The target is an XRE family transcriptional regulator from Streptomycetaceae.

Target sequence: MATGPMDLGPTSRAVADNLRRLREARGLSLRALSADLKRRGHSLSADALNKIENGRTPEAGAEPPRNVRRIDVDDLTALAAALGVNPNALLLPHQGSGSIDLTGTGTVDATIAWAWAEGRRPLAVPEGDDGTATTDFQRYARPRGIRSYDRSPASRAAHFEDSGGRGYYQRGQDGKLREVATGEPVEFDQHGYHDD

Starting nanobody, numbered sequentially along the chain: QWQLVESGGGLVQAGGSLRLSCTASGFTLSNYGMGWYRQTAGNEREWVAFIDIWGGSNYADSVKGRFTISRDNAKNTVYLQMNSLKPEDTAVYYCATIYAYDGPVSRYWGQGTPVTVSS

Folding the sequences together gives this model.
């Protein structure tokens, strides 16, 4: 019975492609990058880095390398920091147009995938979305303190004042969550979530 | 106090164009997604267009390719450019601020501006 090599999804392939491209653009050897990671408190050997890069898109007609390593999430953030890029610069294929593949998403338009990854819109907008699904997506894309209005204490205070408390909730003495601006109670779904 | 005031409605012949404006006072429009809706007598409001805070837009199928939503944050105003108008576009047009922060998505409505498209 034949056993195949480890199967990487398209996102792992994109990370491997981007890692090689970004490392070479900075003029870093695998050993130099590994040493920089170690200085940051993250252990990832030059050999491990090579195995991650082996997951990249093969040149036409080339056989895929046998020794591949799946990147994990701790590797991803450490590599992004070491390379001086954001995590999306590793996660998404380096293309601004056409179709791309990501693990679990199927084939998507590149501009949509980038907008989605940046928290600007849902990956799929329901047909006829009147802004409800898009606005709900944006609500979850960032925590309360990081949302576009909350970059600083002054910005947060200005947003609350500008809205008059619309969209803000607090629990009254009756135990019900009520919108600050209106005093009206809200029926939350089964999640009941309030992000402080 | 939040206010949204629509303007630019009126009477226009089929095939013509109108530009609606919705000006906010008492709050900063650029912080919110905005929508246009329309309503005919005896019917519920119908969604027309949406624009998010990043400028991404979406349209009802009945207006795609004919209507364009836009915003000018410096003027605290959102627009609806309506081209190739049809008698079926006759309605009162409303803008709305679509908002959420800690809770569910909600809407704050303007007063409306009437549009009549004659054959």
């Amino acid at each position: 019975m034949a056993t195949g090599p480890m199967d990487l999804g398209p996102t792992s392939r994109a990370v491997a492609d981007n890692l090689r491209r970004l490392r070479e653009a900075r003029g870093l050897s695998l050993r130099a990058l590994s040493a920089d990671l170690k200085r940051r408190g993250h252990s990832l050997s030059a050999d491990a880095l090579n195995k991650i890069e082996n997951g990249r898109t093969p040149e036409a007609g080339a056989e895929p390398p046998r020794n591949v390593r799946r990147i994990d999430v701790d590797d991803l953030t450490a590599l992004a920091a070491a390379l001086g890029v954001n995590p999306n610069a590793l996660l998404l294929p380096h293309q601004g147009s056409g179709s791309i593949d990501l693990t679990g998403t199927g084939t998507v338009d590149a501009t949509i995938a980038w907008a989605w990854a940046e928290g600007r819109r849902p990956l799929a907008v329901p047909e006829g979305d009147d802004g409800t699904a898009t606005t709900d997506f944006q609500r979850y894309a960032r925590p309360r303190g990081i949302r576009s209005y909350d970059r600083s204490p002054a910005s947060r205070a200005a947003h609350f004042e500008d809205s008059g408390g619309r969209g803000y909730y607090q629990r009254g003495q009756d135990g019900k969550l009520r919108e600050v601006a209106t005093g009206e109670p809200v029926e939350f779904d089964q999640h009941g979530y309030h992000d402080d | 106090q939040w206010q949204l005031v629509e303007s630019g409605g009126g009477l226009v012949q089929a095939g013509g164009s109108l530009r609606l404006s919705c000006t906010a006072s008492g709050f900063t429009l650029s912080n919110y997604g905005m929508g246009w809706y329309r309503q005919t007598a005896g019917n519920e409001r119908e969604w027309v267009a949406f624009i998010d805070i990043w400028g991404g837009s979406n349209y009802a199928d009945s207006v795609k390719g004919r209507f364009t939503i836009s915003r000018d944050n410096a003027k605290n105003t959102v627009y609806l450019q309506m081209n190739s108008l049809k008698p079926e576009d006759t309605a009162v047009y409303y803008c709305a601020t679509i908002y959420a922060y800690d809770g569910p998505v909600s809407r704050y409505w303007g007063q409306g501006t009437p549009v009549t498209v004659s054959s």

All structures and binding changes here come from a computational model that scores predicted interfaces, and none is measured.

The first mutant carries two replacements in the binder, W to Y at position 54 in CDR2 and P to G at position 104 in CDR3. In the starting design, W54 rests against target R120, and P104 against target Y169, V186 and F188.

The pair is predicted to boost binding greatly, and this mutant becomes the reference, the design on which further replacements are made. The binder shifts: Y54 meets target T111, A115 and R121, while G104 only grazes target R139. Binder D52 gains a salt bridge to target R121, and binder D61 is no longer near the like charge of target E127. A smaller ring and a more flexible CDR3 may allow this better seating, though neither replacement can be credited alone.

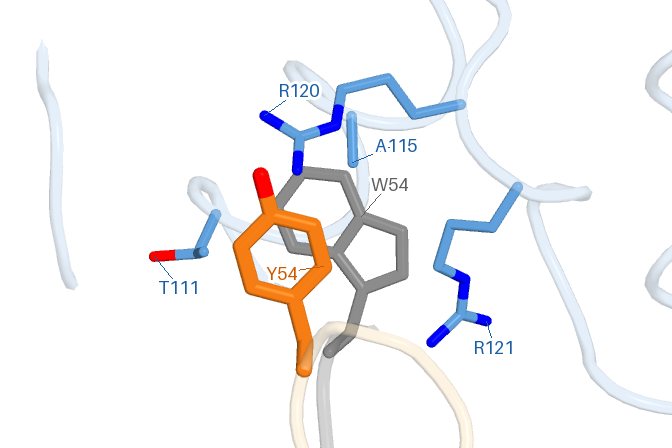
W to Y at position 54, with the old binder laid onto the new pose, the old side chain gray, the new one orange, and target T111, A115, R120 and R121 blue. The close-ups each come from a single predicted structure, whose polar contacts are dashed; the text follows the consensus of the predictions, so the two can differ.

In CDR1, a mutant changes Y to D at position 32. The tyrosine hydrogen-bonds to target D150 and S152 and lies against S152 and A154.

This mutant scores below the reference and is set aside. The pose moves, D32 hardly reaches target R151, and binder Y99 and Y101 lose their contacts with target A154 and A158, respectively. Aspartate is probably too short to stand in for the ring, and its charge may be unwelcome near target D150.

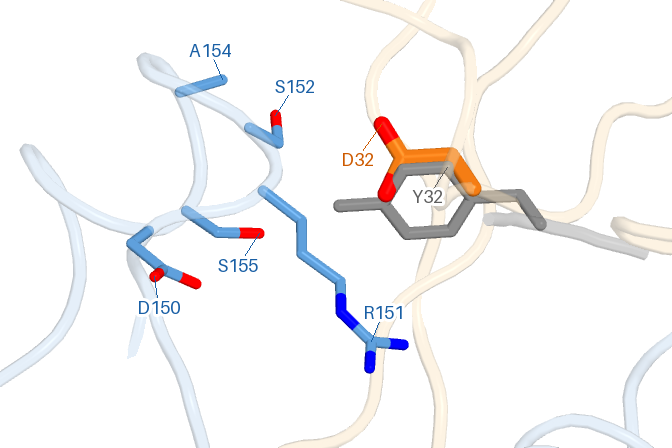
Y to D at position 32, beside target D150, R151, S152 and A154.

Back in CDR2, the replacement is Y to L at position 54, where the tyrosine touches target T111, A115 and R121.

The result is a better predicted binder, which takes over as the reference. L54 keeps target T111 and R121 and trades A115 for I112. A compact, branched hydrocarbon plausibly fits against this helix and its isoleucine more snugly than an aromatic ring does.

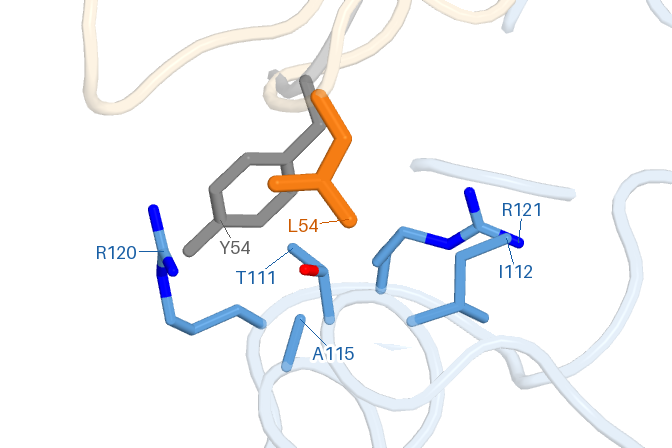
Y to L at position 54, among target T111, I112, A115 and R121.

Another CDR2 mutant changes F to D at position 50. The phenylalanine covers target D130, G131 and T134, where a loop runs into a helix.

It ranks far worse than the reference, and the model cannot place the binder reliably. The likely cause is twofold: a broad packing surface disappears, and a negative charge arrives next to target D129 and D130.

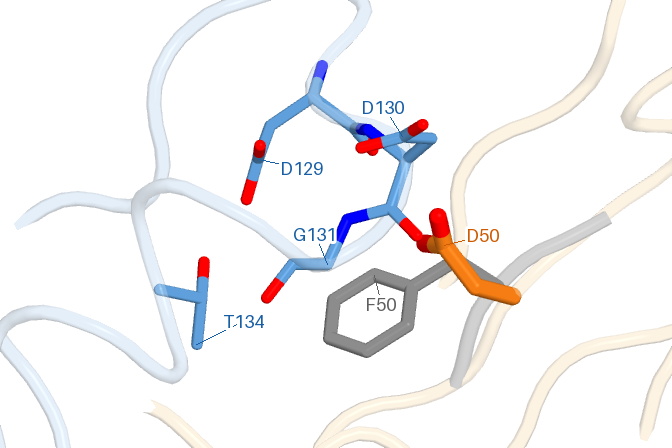
F to D at position 50, laid onto the reference pose near target D129, D130, G131 and T134.

Two CDR3 replacements come together, I to N at position 98 and Y to G at position 101. I98 sits against target G131 and T135. Y101 leans on target A158 and D162, and its backbone hydrogen-bonds to target R139.

The combination is predicted to be strongly deleterious and yields no trustworthy complex. Both replacements remove nonpolar surface that faces target helices, which may explain the loss, but their shares cannot be separated.

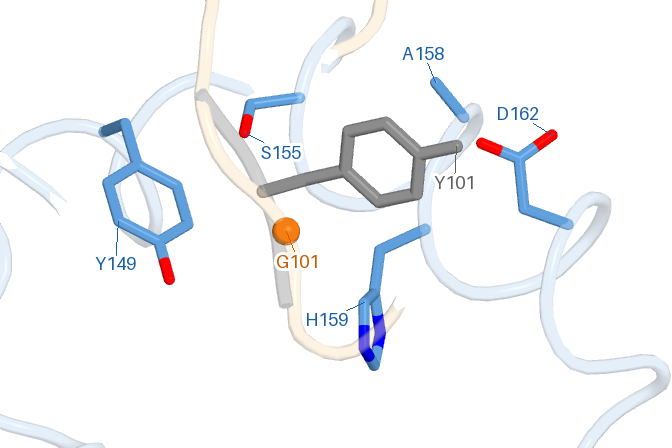
Y to G at position 101, with target Y149, A158, H159 and D162.

A mutant spanning two loops combines F to G at position 50 with D to Y at position 102. F50 lies over target D130, G131 and T134, while D102 forms salt bridges with target R144 and R147 and a backbone hydrogen bond to R139.

It scores far below the reference, with no dependable pose. Glycine removes the side chain at 50, and tyrosine puts neutral bulk in place of a charge at 102. Losing the phenylalanine might be enough by itself, so this says little about Y102.

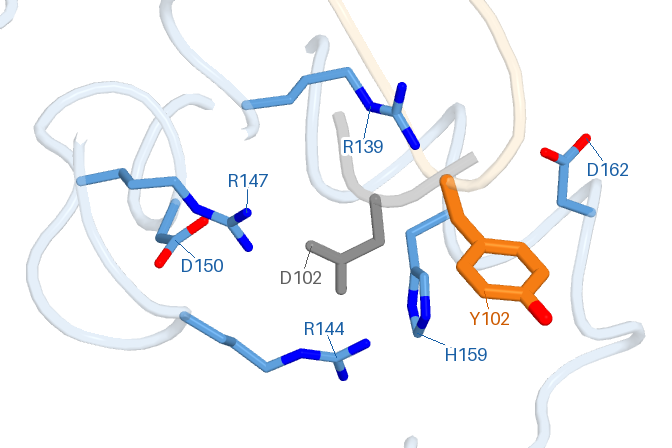
D to Y at position 102, laid onto the reference pose near target R139, R144 and R147.

A single replacement, D to S at position 102, alters the same aspartate that pairs with target R144 and R147.

It is predicted to be neutral, and the reference keeps D102. The salt bridges go, as does the backbone bond from binder Y101 to target R139. However, S102 retains its own backbone bond to R139, still touches R144 and adds hydrogen bonds to target D162. These new bonds seem to offset the losses, a reminder that a salt bridge can be replaceable.

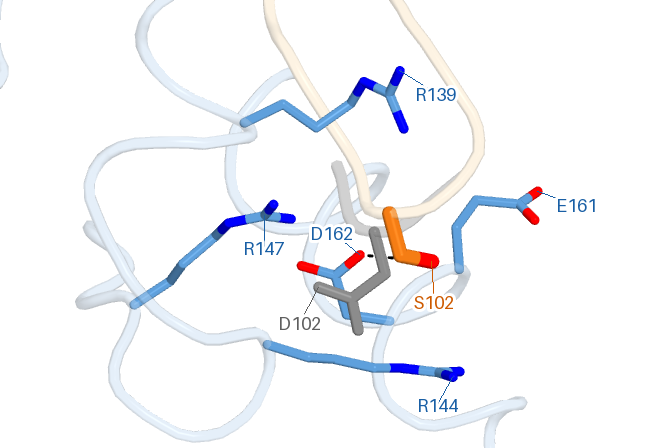
D to S at position 102, with the old binder laid onto the new pose beside target R139, R144, R147 and D162.

F to T at position 50 is then paired with R to F at position 107. F50 contacts target D130, G131 and T134. From CDR3, R107 holds the same D130 through a salt bridge and a hydrogen bond to its backbone, and also bonds to target T132.

This is a much poorer predicted binder, and its placement is uncertain. Threonine covers less surface than a ring, and phenylalanine cannot supply arginine's polar bonds, so the grip around target D130 probably weakens on two fronts.

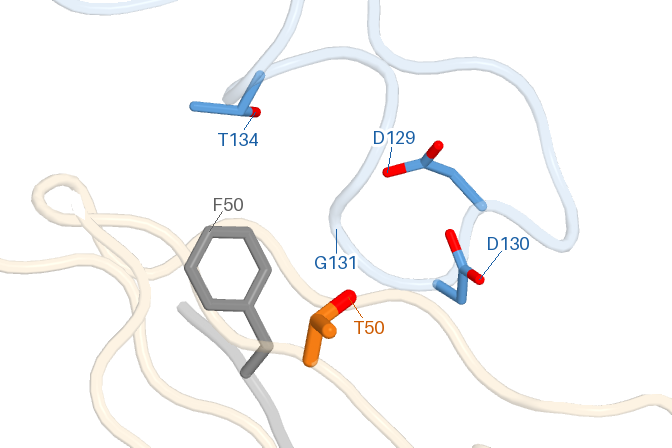
F to T at position 50, with target D129, D130, G131 and T134.

Within CDR3, a mutant joins Y to L at position 99 and G to D at position 104. Y99 lies along target A154, S155 and A158, and G104 just brushes target R139.

Together they are predicted to diminish binding sharply, leaving no reliable structure to inspect. Leucine may cover the small residues of that helix less well than a flat ring, or aspartate may restrict a loop that benefits from glycine's freedom.

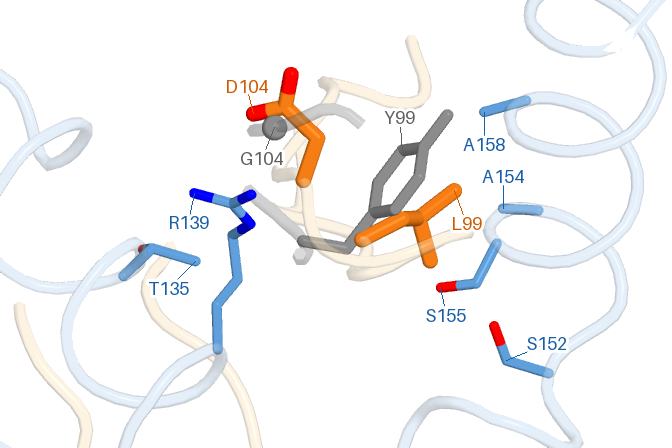
Y to L at position 99 and G to D at position 104, laid onto the reference pose near target R139, A154, S155 and A158.

Further along CDR3 comes V to Y at position 105. The valine nestles against target T132, T135 and D136.

The mutant ranks far worse than the reference. Y105 touches the same residues and even adds a hydrogen bond to D136, but the binder moves. Binder F50 loses target T134, binder I53 loses target R121, and binder R107 no longer bonds to target T132. The larger ring appears to lever the interface out of place, at a cost that a new salt bridge from binder K64 to target E127 does not repay.

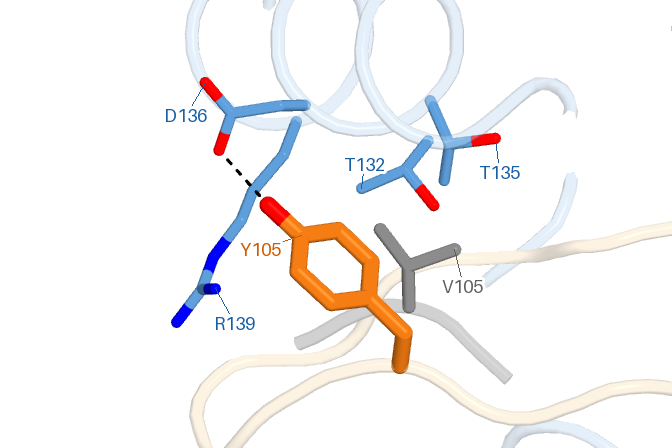
V to Y at position 105, against target T132, T135, D136 and R139.

The replacement F to L at position 50 exchanges the ring over target D130, G131 and T134 for an aliphatic side chain.

It scores far below the reference, and no convincing pose emerges. Since leucine is also nonpolar, hydrophobicity alone seems insufficient here. A flat ring probably suits the exposed backbone around target G131 better than a branched chain.

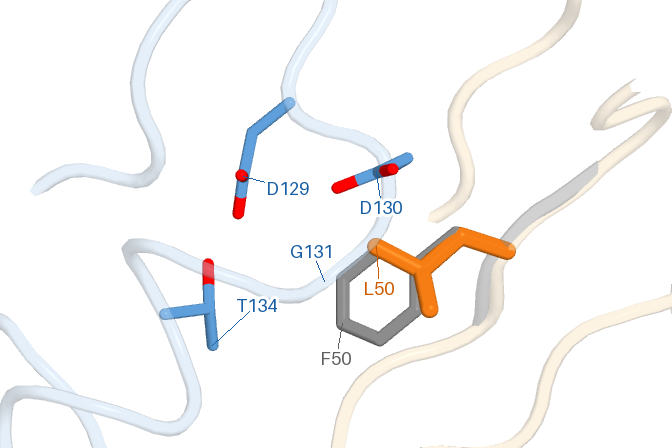
F to L at position 50, laid onto the reference pose by target D130, G131 and T134.

Another mutant introduces two lysines, F to K at position 50 and Y to K at position 101. The original rings face separate patches: F50 meets target D130, G131 and T134, and Y101 meets target A158 and D162.

The pair is predicted to be highly deleterious, and the binder's position is unresolved. Although each patch offers an aspartate, possible charge pairing apparently fails to make up for lost ring packing at one or both sites.

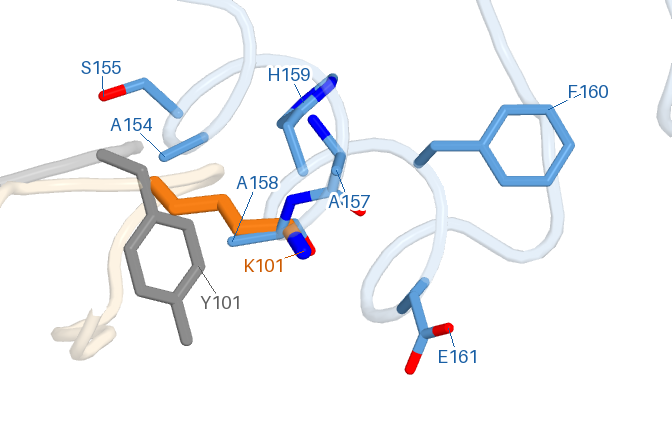
Y to K at position 101, laid onto the reference pose near target A154, S155, A158 and E161.

On its own, Y to S at position 99 shortens the side chain that lies along target A154, S155 and A158.

A far poorer predicted binder results. S99 hydrogen-bonds to target D150 instead of lying on the helix, and binder K64 gains a salt bridge to target E127. The tyrosine's packing thus appears to be worth much more than these added polar contacts.

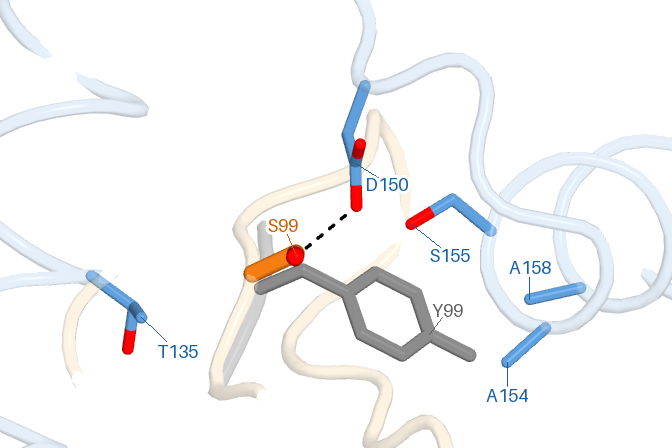
Y to S at position 99, with target D150, A154, S155 and A158.

A CDR3 mutant couples Y to S at position 101 with G to W at position 104. Y101 contacts target A158 and D162 and bonds through its backbone to target R139, which G104 only skims.

This combination ranks much worse than the reference. In a shifted pose, W104 reaches target F160, Y168, Q170 and V180, while S101 makes only glancing contact with R139. Binder Y99 loses target A154, and binder D102 loses its backbone bond to R139. The tryptophan may draw the loop out of its seat, though the missing tyrosine could matter as much.

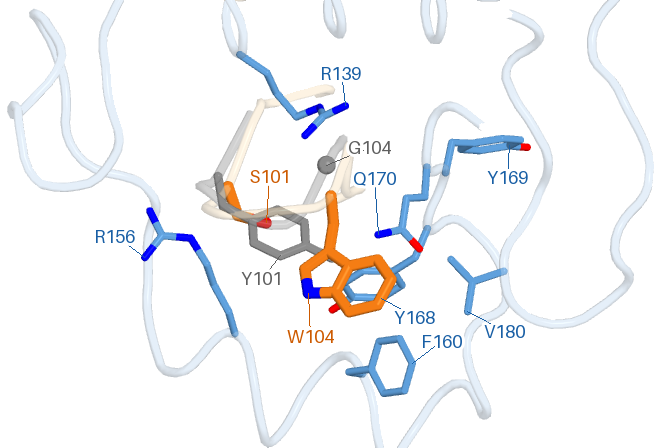
G to W at position 104 and Y to S at position 101, with the old binder laid onto the new pose near target R139, F160, Y168, Q170 and V180.

L to W at position 54 is combined with Y to L at position 99. L54 touches target T111, I112 and R121, and Y99 touches target A154, S155 and A158.

The replacements are predicted to diminish binding greatly, and the model settles on no clear pose. Tryptophan may be too bulky for the leucine's site, and position 99 again loses its ring, so either could be responsible.

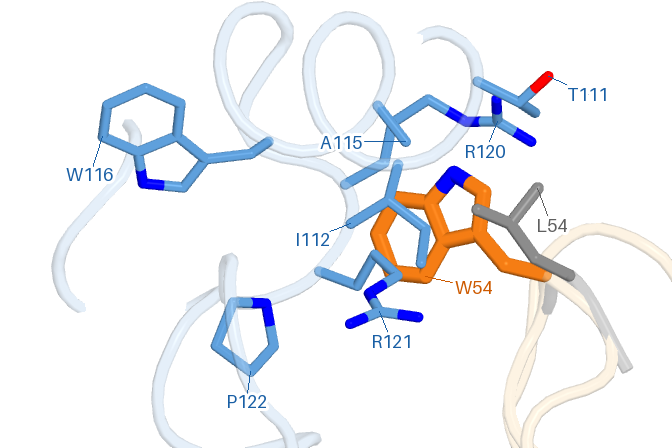
L to W at position 54, laid onto the reference pose among target T111, I112, A115 and R121.

The best design overall is therefore the reference carrying W to L at position 54 and P to G at position 104. It scores far above the starting design, and its interface is predicted with moderate confidence.

Its sequence: QWQLVESGGGLVQAGGSLRLSCTASGFTLSNYGMGWYRQTAGNEREWVAFIDILGGSNYADSVKGRFTISRDNAKNTVYLQMNSLKPEDTAVYYCATIYAYDGGVSRYWGQGTPVTVSS

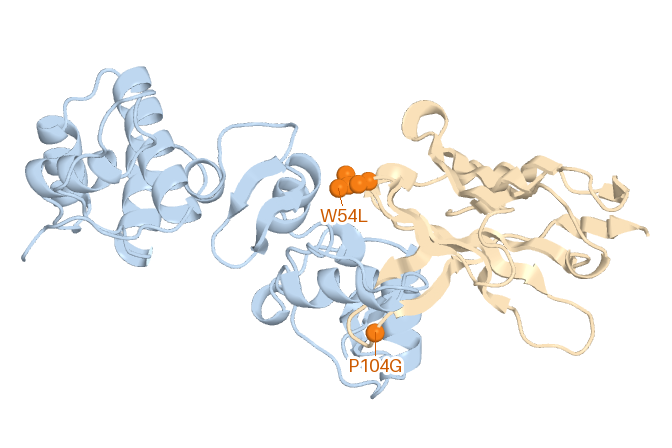
The whole final complex, with the target pale blue, the binder pale orange and the side chains that differ from the start as orange spheres.

Against this target, the predictions favor flat aromatic side chains at binder positions 50 and 99: phenylalanine over target D130, G131 and T134, and tyrosine along target A154, S155 and A158. They favor compact nonpolar side chains elsewhere, with leucine at 54 against target T111 and I112, and valine at 105 against target T132, T135 and D136. Position 102 accepts either aspartate or serine, both small and polar, while position 32 does better with tyrosine than with aspartate.

The modelled interface also uses binder I98 and Y101 for packing, R107 to pair with target D130, and a glycine at 104, although these were changed only alongside other positions. Binder D52 pairs with target R121 but is untested. The predictions argue against shrinking the rings at 50 and 99, putting a charge at 50, adding bulk at 105, or gaining a new polar bond at the expense of existing packing.